# Designing a minibinder against an ArpU family transcriptional regulator

The most distinctive residue of this site is a lysine near the start of the target, an ArpU family transcriptional regulator. It offers a binder both a charged tip and a long hydrocarbon stem, beside a largely hydrophobic surface made of helices and the target's tail.

Here is the target: MEQPLLLSIMDKETEKKIQKVVISILKEHRALKVRFGDEVGQQQGEINLFPEICNTKQINQMKYRQVEKALKYSLDEDERNIIEMKYLNDQKLRDDYIYNELLIKKDSYYEKKKNALRLIATALGVM

And here is our starting minibinder, 79 residues long: QTELEILQSQNRTYRRRLARAERRLRRHAAALDAIMGRREYRRRERELARLEDEDEDEVINNKIAINFNELLIRMLEAQ

A model of the two together, with the target as the first chain:
């Protein structure tokens, strides 16, 4: 039985483990974005020799769309910019570079980043 | 095989993995409770801490996978 109030009182180690999984989902999302953004190519000339791959692609597309919805509709502008620069960028940007670039105070940046990860977790039904 | 059937099959697998990880965590606790000596208890406790952390990660990972798939299943069923 899930209890949303229980998450707010869970120990920090459990929340950190959930955050690590959400970060992993975001890194996979970045990889899928490259894959689905460049699906127009020579491989379409090779007809689908492995039908099971097509089914896996459709499920991946569904997962990709859900993460996109969470990013667009669950986060405020600052939260979305933080997640995009930190986890969806092909360069590993340092936190201090990001909060200086976004003109967000250090403490506010870390609070918004933590809240963004929590909101994404909620939107994906992780909690 | 439809996307719904694939997601349901994945969740059966994740639920089996979840159950096995939960059983290991219970066995770790029981093994620690069975130890009678304080010096052996502390040594074993340190050894088990890493294994428990790994099993806790597995529990969380499988719960998350199940919940994400259930979200997708509900969306497919609502169409």
């Amino acid at each position: 039985m899930e209890q949303p109030l229980l998450l707010s009182i869970m120990d920090k180690e459990t929340e950190k483990k959930i955050q690590k999984v959400v970060i992993s989902i975001l890194k996979e999302h970045r990889a899928l974005k490259v894959r689905f953004g460049d699906e127009v190519g020579q491989q379409q000339g090779e007809i689908n020799l492995f039908p099971e791959i097509c089914n896996t692609k459709q499920i991946n597309q569904m997962k990709y769309r859900q993460v996109e919805k969470a990013l667009k509709y669950s986060l405020d502008e600052d939260e979305r910019n933080i997640i995009e620069m930190k986890y969806l960028n092909d360069q590993k940007l340092r936190d201090d570079y990001i909060y200086n670039e976004l003109l967000i105070k250090k403490d506010s940046y870390y609070e918004k980043k933590k809240n963004a990860l929590r909101l994404i977790a909620t939107a994906l039904g992780v909690m | 095989q439809t996307e719904l059937e694939i997601l349901q099959s994945q969740n059966r697998t994740y639920r089996r993995r979840l159950a096995r990880a939960e059983r290991r965590l219970r066995r770790h606790a029981a093994a620690l409770d069975a130890i009678m000596g304080r010096r052996e208890y502390r040594r074993r406790e340190r050894e088990l801490a890493r294994l428990e952390d790994e099993d806790e990660d597995e529990v969380i990972n499988n719960k998350i996978a199940i919940n994400f798939n259930e979200l997708l299943i509900r969306m497919l069923e609502a169409q």

That lysine is K17. From the binder's second helix, D53 and D57 form salt bridges with it, while E56 and I60 lie against it. The helix continues across the site with I64, N67, F68, L71, L72, M75 and L76. From the first helix, E3, I6 and L7 gather around target I59.

None of these binders has been made or tested, so every structure and every effect on binding is a prediction. Each step makes one or more swaps in the binder and is compared with the template, the best design so far.

Step 1. We begin with E to Q at position 3, I to T at position 6 and N to R at position 67, and the result is inferior by the score. In the template, E3 and I6 touch target I59, and N67 hydrogen bonds to the backbone of target G125 and V126. The variant cannot be placed reliably, so we cannot tell which swap does the harm.

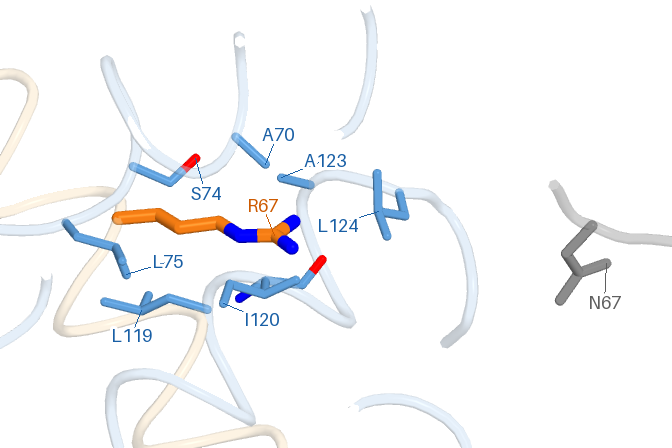
N to R at position 67 is laid onto the earlier pose near target I120, A123 and L124, with the old side chain gray, the new one orange and target residues blue. In every panel, a dashed line is a polar contact in that particular model; only those that persist from model to model count as bonds in the text.

Step 2. E to L at position 56 with I to A at position 64 is superior by the score. Leucine still leans on target K17, and alanine keeps target V126 while giving up V21. Elsewhere, the backbone of binder D53 gains a hydrogen bond to K17, I60 reaches target T14, and N67 stops resting on V126. Leucine may suit the lysine's stem, or alanine may let the helix settle closer. Both swaps enter the template.

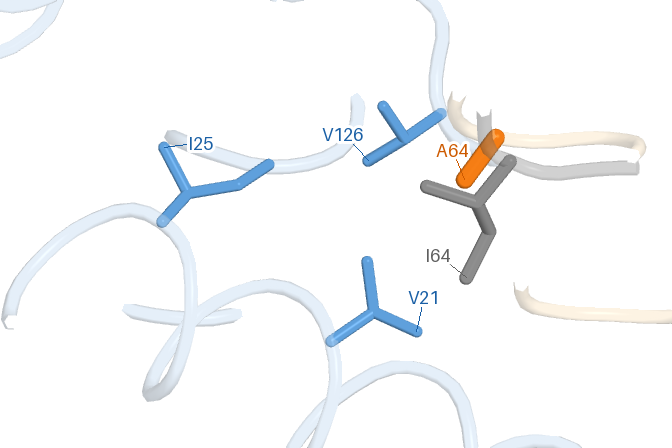
I to A at position 64 is shown with target V21, I25 and V126.

Step 3. Pairing L to V at position 56 with F to I at position 68 gives a design far inferior by the score. The old side chains meet target K17 and the patch of K63, Q66 and L124 respectively, and no dependable pose remains. Both newcomers branch close to the backbone, which may unsettle the helix.

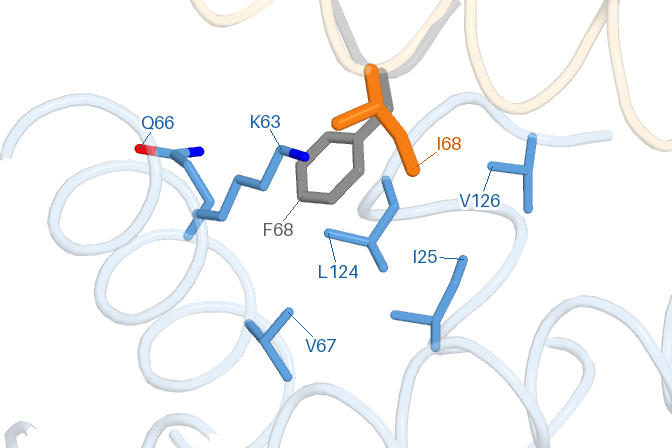
F to I at position 68 appears among target K63, Q66 and L124.

Step 4. On its own, F to Y at position 68 is inferior by the score. Tyrosine touches target I25, K63 and L124, leaves Q66, and hydrogen bonds to the backbone of K63. That bond probably fails to repay the cost of taking a hydroxyl out of water and into a greasy pocket.

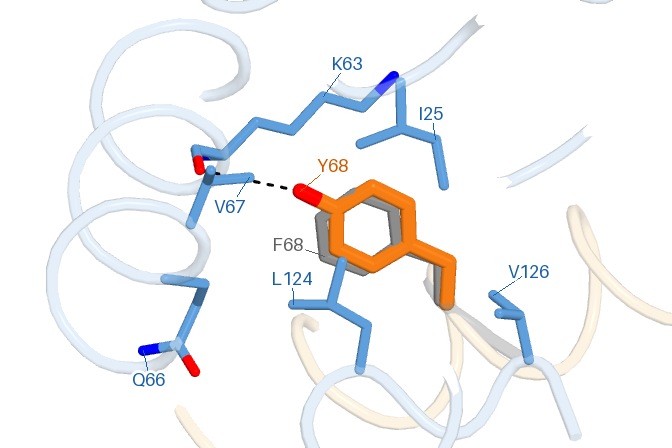
F to Y at position 68 is drawn with target I25, K63, Q66 and L124.

Step 5. Next come N to R at position 62 and L to F at position 71, together far inferior by the score. Binder N62 has no lasting partner, whereas L71 rests against target Q66 and L124. A rigid ring may crowd that spot, but the variant's placement is uncertain and the arginine could also be responsible.

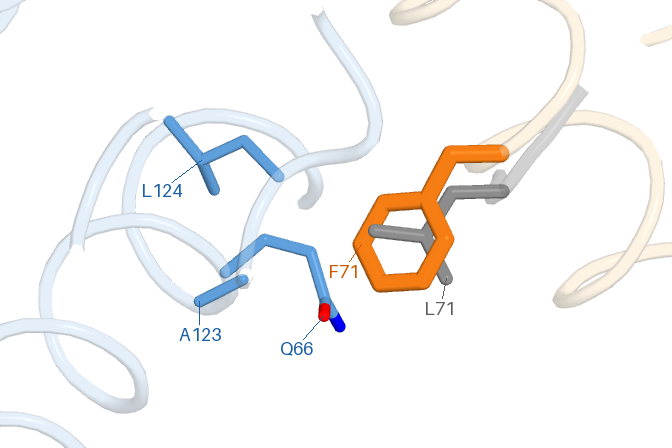
L to F at position 71 sits beside target Q66, A123 and L124.

Step 6. With E to L at position 3, D to P at position 53 and N to E at position 62, the score is about unchanged. Position 3 trades target I59 for N55 and keeps Q58. Proline gives up the bonds to target K17 and only grazes it, and position 62 stays unengaged. The pose shifts, and binder I6 leaves I59. The contacts do not explain why these losses cost so little, and the template stays.

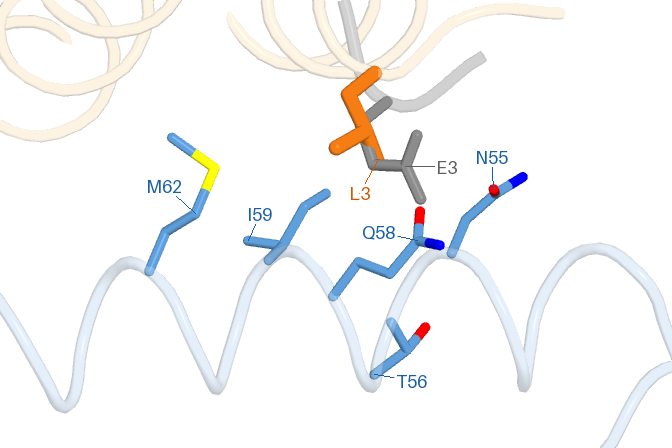
E to L at position 3 is shown near target N55, Q58 and I59.

Step 7. Swapping Y to I at position 14 is inferior by the score. The tyrosine, on the first helix, lies against target I53, and without it the binder finds no convincing placement. Perhaps the shorter, branched isoleucine cannot cover what the ring covers.

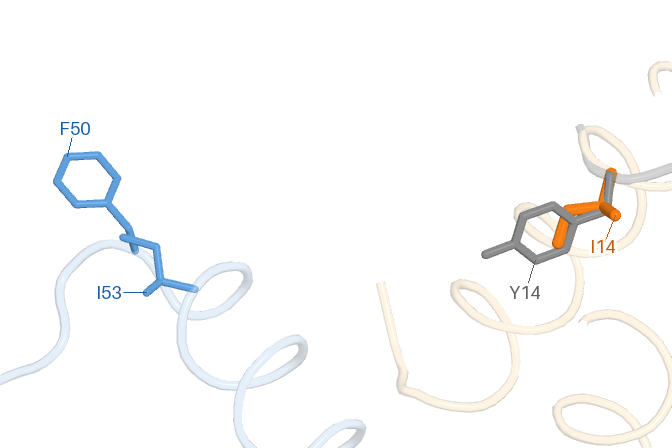
Y to I at position 14 faces target F50 and I53.

Step 8. One turn along, R to V at position 17 is inferior by the score. The binder's arginine lies along target E52 and forms a salt bridge with it, while valine makes no persistent contact. Losing both reach and charge is the likely cost.

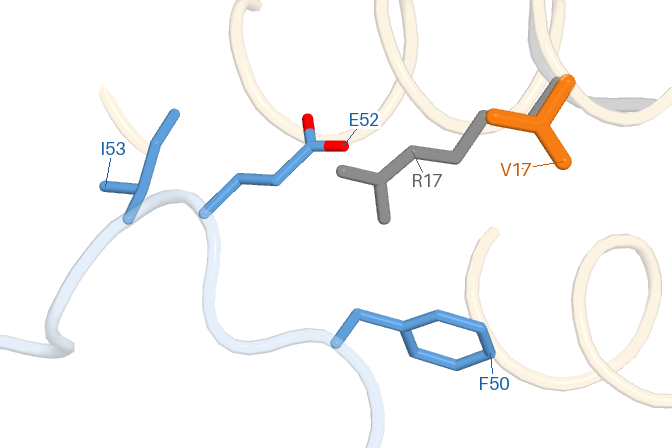
R to V at position 17 appears with target F50, E52 and I53.

Step 9. N to R at position 61 yields a variant inferior by the score. Asparagine only brushes target V21, whereas arginine reaches target F50, and binder N67 gains contact with target G125. These added contacts do not explain the decline, though a charge may be unwelcome among such hydrophobic neighbors.

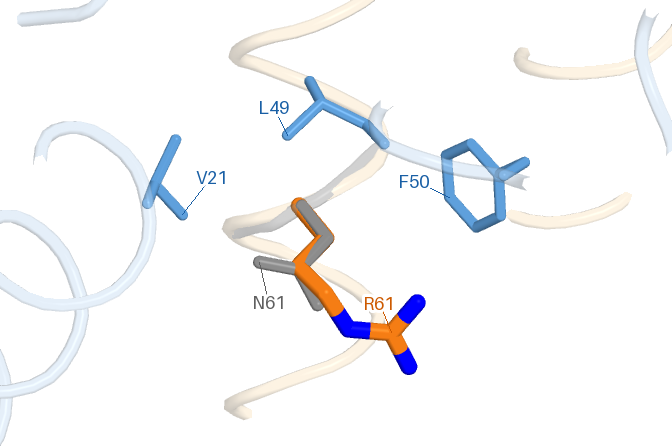
N to R at position 61 is drawn beside target V21, L49 and F50.

Step 10. Now take E to D at position 3, Q to F at position 10 and M to Y at position 75: by the score, the combination is far inferior. In the template, E3 meets target Q58 and I59, and M75 meets target Q66. Binder Q10 touches target I53 and hydrogen bonds to N55 and the backbone of C54. Phenylalanine cannot make those bonds, but with no trustworthy pose and no isolated swap, it is only a suspect.

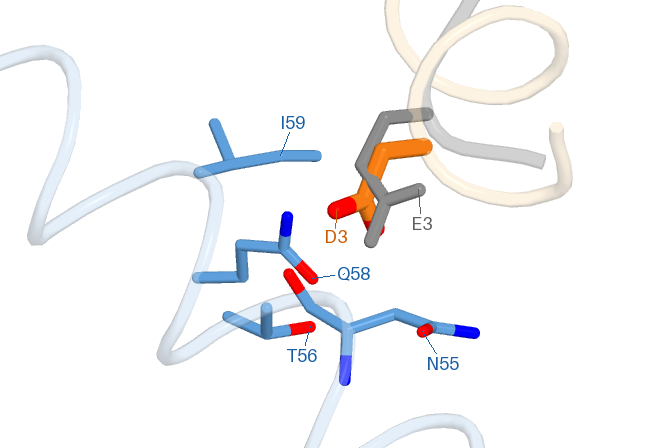
E to D at position 3 is seen with target N55, T56, Q58 and I59.

Step 11. A to G at position 65 comes out inferior by the score. The alanine has no regular contact with the target, yet the variant loses its well-defined pose. Glycine makes helices more flexible, so the damage is plausibly to the binder's own shape.

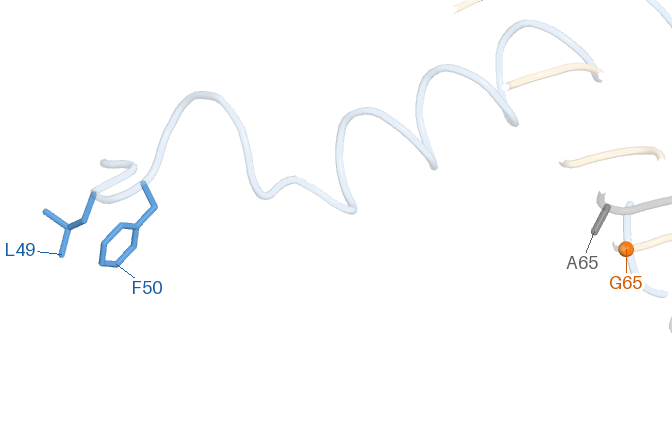
A to G at position 65 lies near target L49 and F50.

Step 12. Changing D to Y at position 57 leaves the design inferior by the score. Tyrosine spreads over target K17, K20 and V21 but cannot keep the salt bridge to K17. Binder D53 also loses its backbone hydrogen bond to that lysine, and L71 parts from target L124. This suggests that the bulky ring disturbs how the whole helix sits.

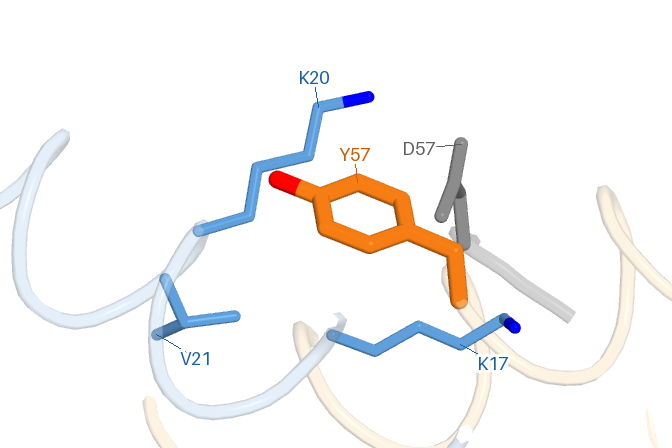
D to Y at position 57 is shown against target K17, K20 and V21.

Step 13. Together, Q to M at position 1, E to A at position 3 and M to E at position 75 are far superior by the score. Position 1, previously unengaged, now hydrogen bonds through its backbone to target N55. Alanine keeps target I59 and lets go of Q58. Glutamate hydrogen bonds to target Q66, where methionine simply rested, and binder F68 leaves Q66. Removing a charge beside I59 may help, as may the new bonds, but we cannot divide the credit. All three swaps join the template.

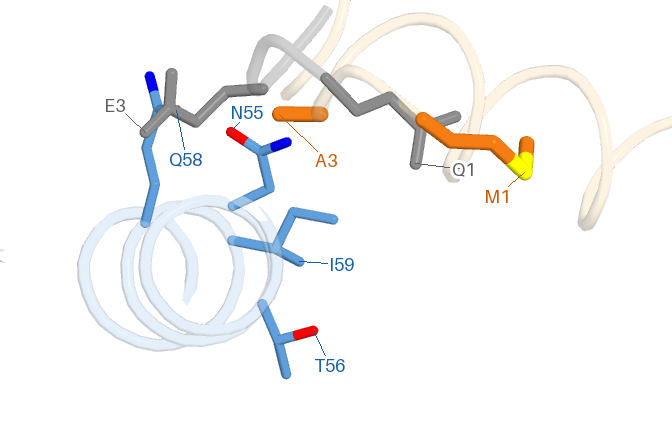
E to A at position 3 and Q to M at position 1 appear with target N55, Q58 and I59.

Step 14. N to G at position 67 proves superior by the score. The hydrogen bond to the backbone of target G125 disappears, and glycine only skims L124 and G125. Meanwhile binder F68 reaches target I25, and E75 exchanges its hydrogen bond to Q66 for simple contact. Removing the side chain may let the helix fit more snugly against the target's tail, outweighing glycine's flexibility. The swap is carried forward.

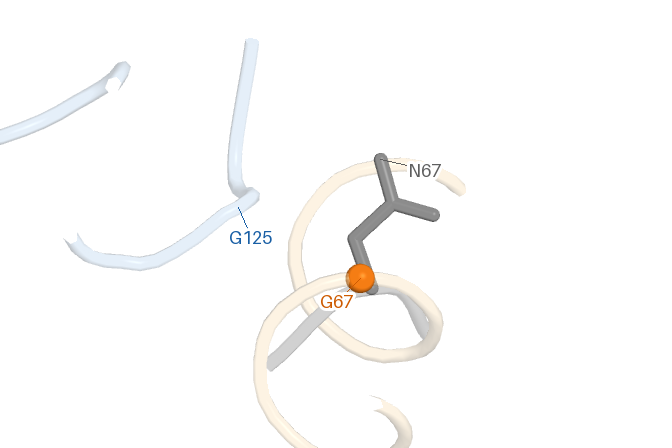
N to G at position 67 is drawn next to target G125.

Step 15. Combining T to S at position 13, D to S at position 57 and F to W at position 68 leaves the score roughly level. Position 13 engages nothing either way. S57 replaces the salt bridge to target K17 with a hydrogen bond, and tryptophan adds target Q66, V67 and V126 to the pocket contacts at I25, K63 and L124. The effects could be small or could cancel, and the template stands.

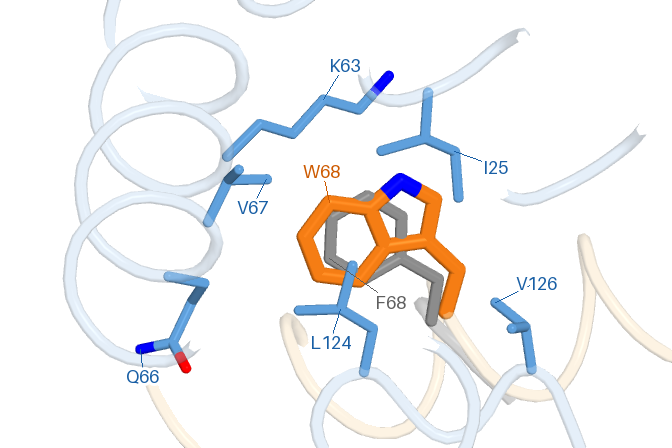
F to W at position 68 is shown among target I25, K63, V67 and L124.

Step 16. Taken alone, F to W at position 68 about ties with the template by the score. Tryptophan makes the same broad contacts as before, so covering more surface brings no predicted gain, and we keep phenylalanine. By inference, the two serines of the previous step together cost little.

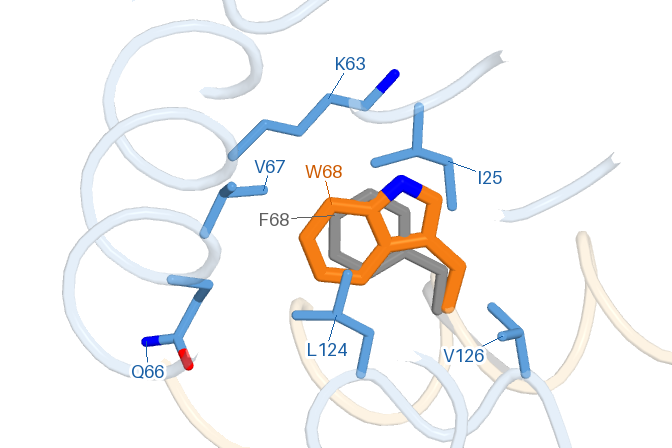
F to W at position 68 appears with target Q66, V67, L124 and V126.

Step 17. F to L at position 68 is about even by the score. Where phenylalanine nestles against target I25, K63 and L124, leucine makes only glancing contact with L124, G125 and V126. The contacts do not account for this tolerance, and the template is unchanged.

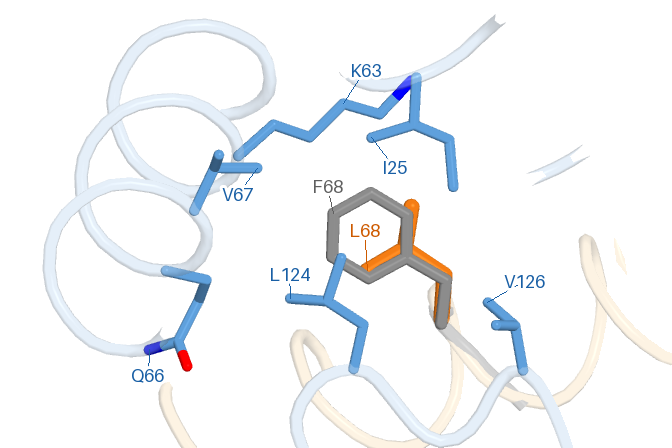
F to L at position 68 is seen with target I25, K63, L124 and V126.

Step 18. D to E at position 53, E to I at position 75 and Q to N at position 79 make no real difference to the score. Either acid at position 53 bridges to target K17 while sitting near the like charge of target E13. Isoleucine keeps target Q66 and adds M62, and position 79 loses a faint touch on target Q58. None of these swaps is kept.

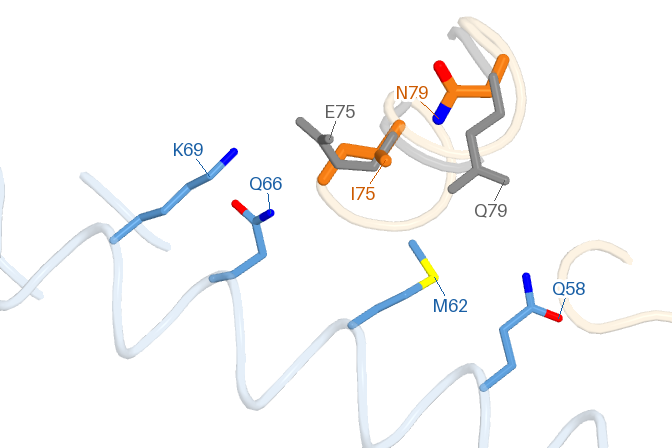
E to I at position 75 and Q to N at position 79 are drawn with target Q58, M62 and Q66.

The best design overall is the template left by step 14, far superior to the start by the score and with a confidently predicted interface. It carries M1, A3, L56, A64, G67 and E75.

Its sequence is: MTALEILQSQNRTYRRRLARAERRLRRHAAALDAIMGRREYRRRERELARLEDEDLDEVINNKAAIGFNELLIRELEAQ

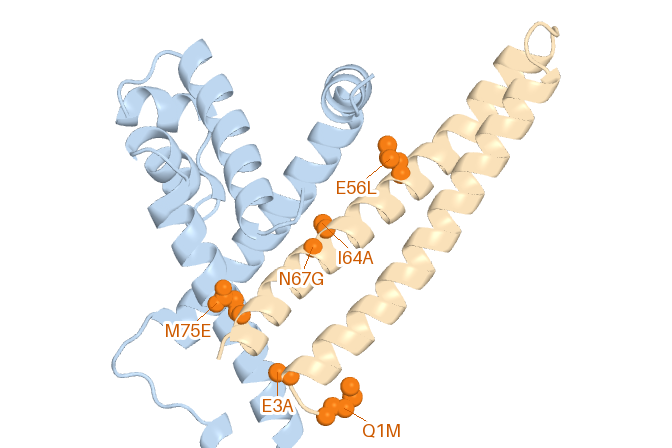
The whole final complex shows the target in pale blue and the binder in pale orange, with side chains that differ from the start as orange spheres.

So what does this target want? Around its K17, the predictions favor acids at binder positions 53 and 57 for the charged tip, with L56 and I60 along the stem, although neither salt bridge appears indispensable. Toward the target's tail they favor small residues: glycine at position 67 and, tested only alongside another swap, alanine at 64.

Hydrophobic binder residues at 68, 71, 72 and 76 cover the patch around target I25, M62, K63 and L124. Phenylalanine, tryptophan and leucine serve about equally at 68, and position 75 seems to accept glutamate or isoleucine beside target Q66. On the first helix, the favored design surrounds target I59 with nonpolar A3, I6 and L7, and retains Q10 for hydrogen bonding, Y14 for target I53 and R17 for target E52.

The predictions disfavor tyrosine at binder positions 57 and 68, arginine at 61, glycine at 65, and short branched replacements at 14 and 17. Across this surface, they reward a well-seated helix more than extra contact from larger side chains.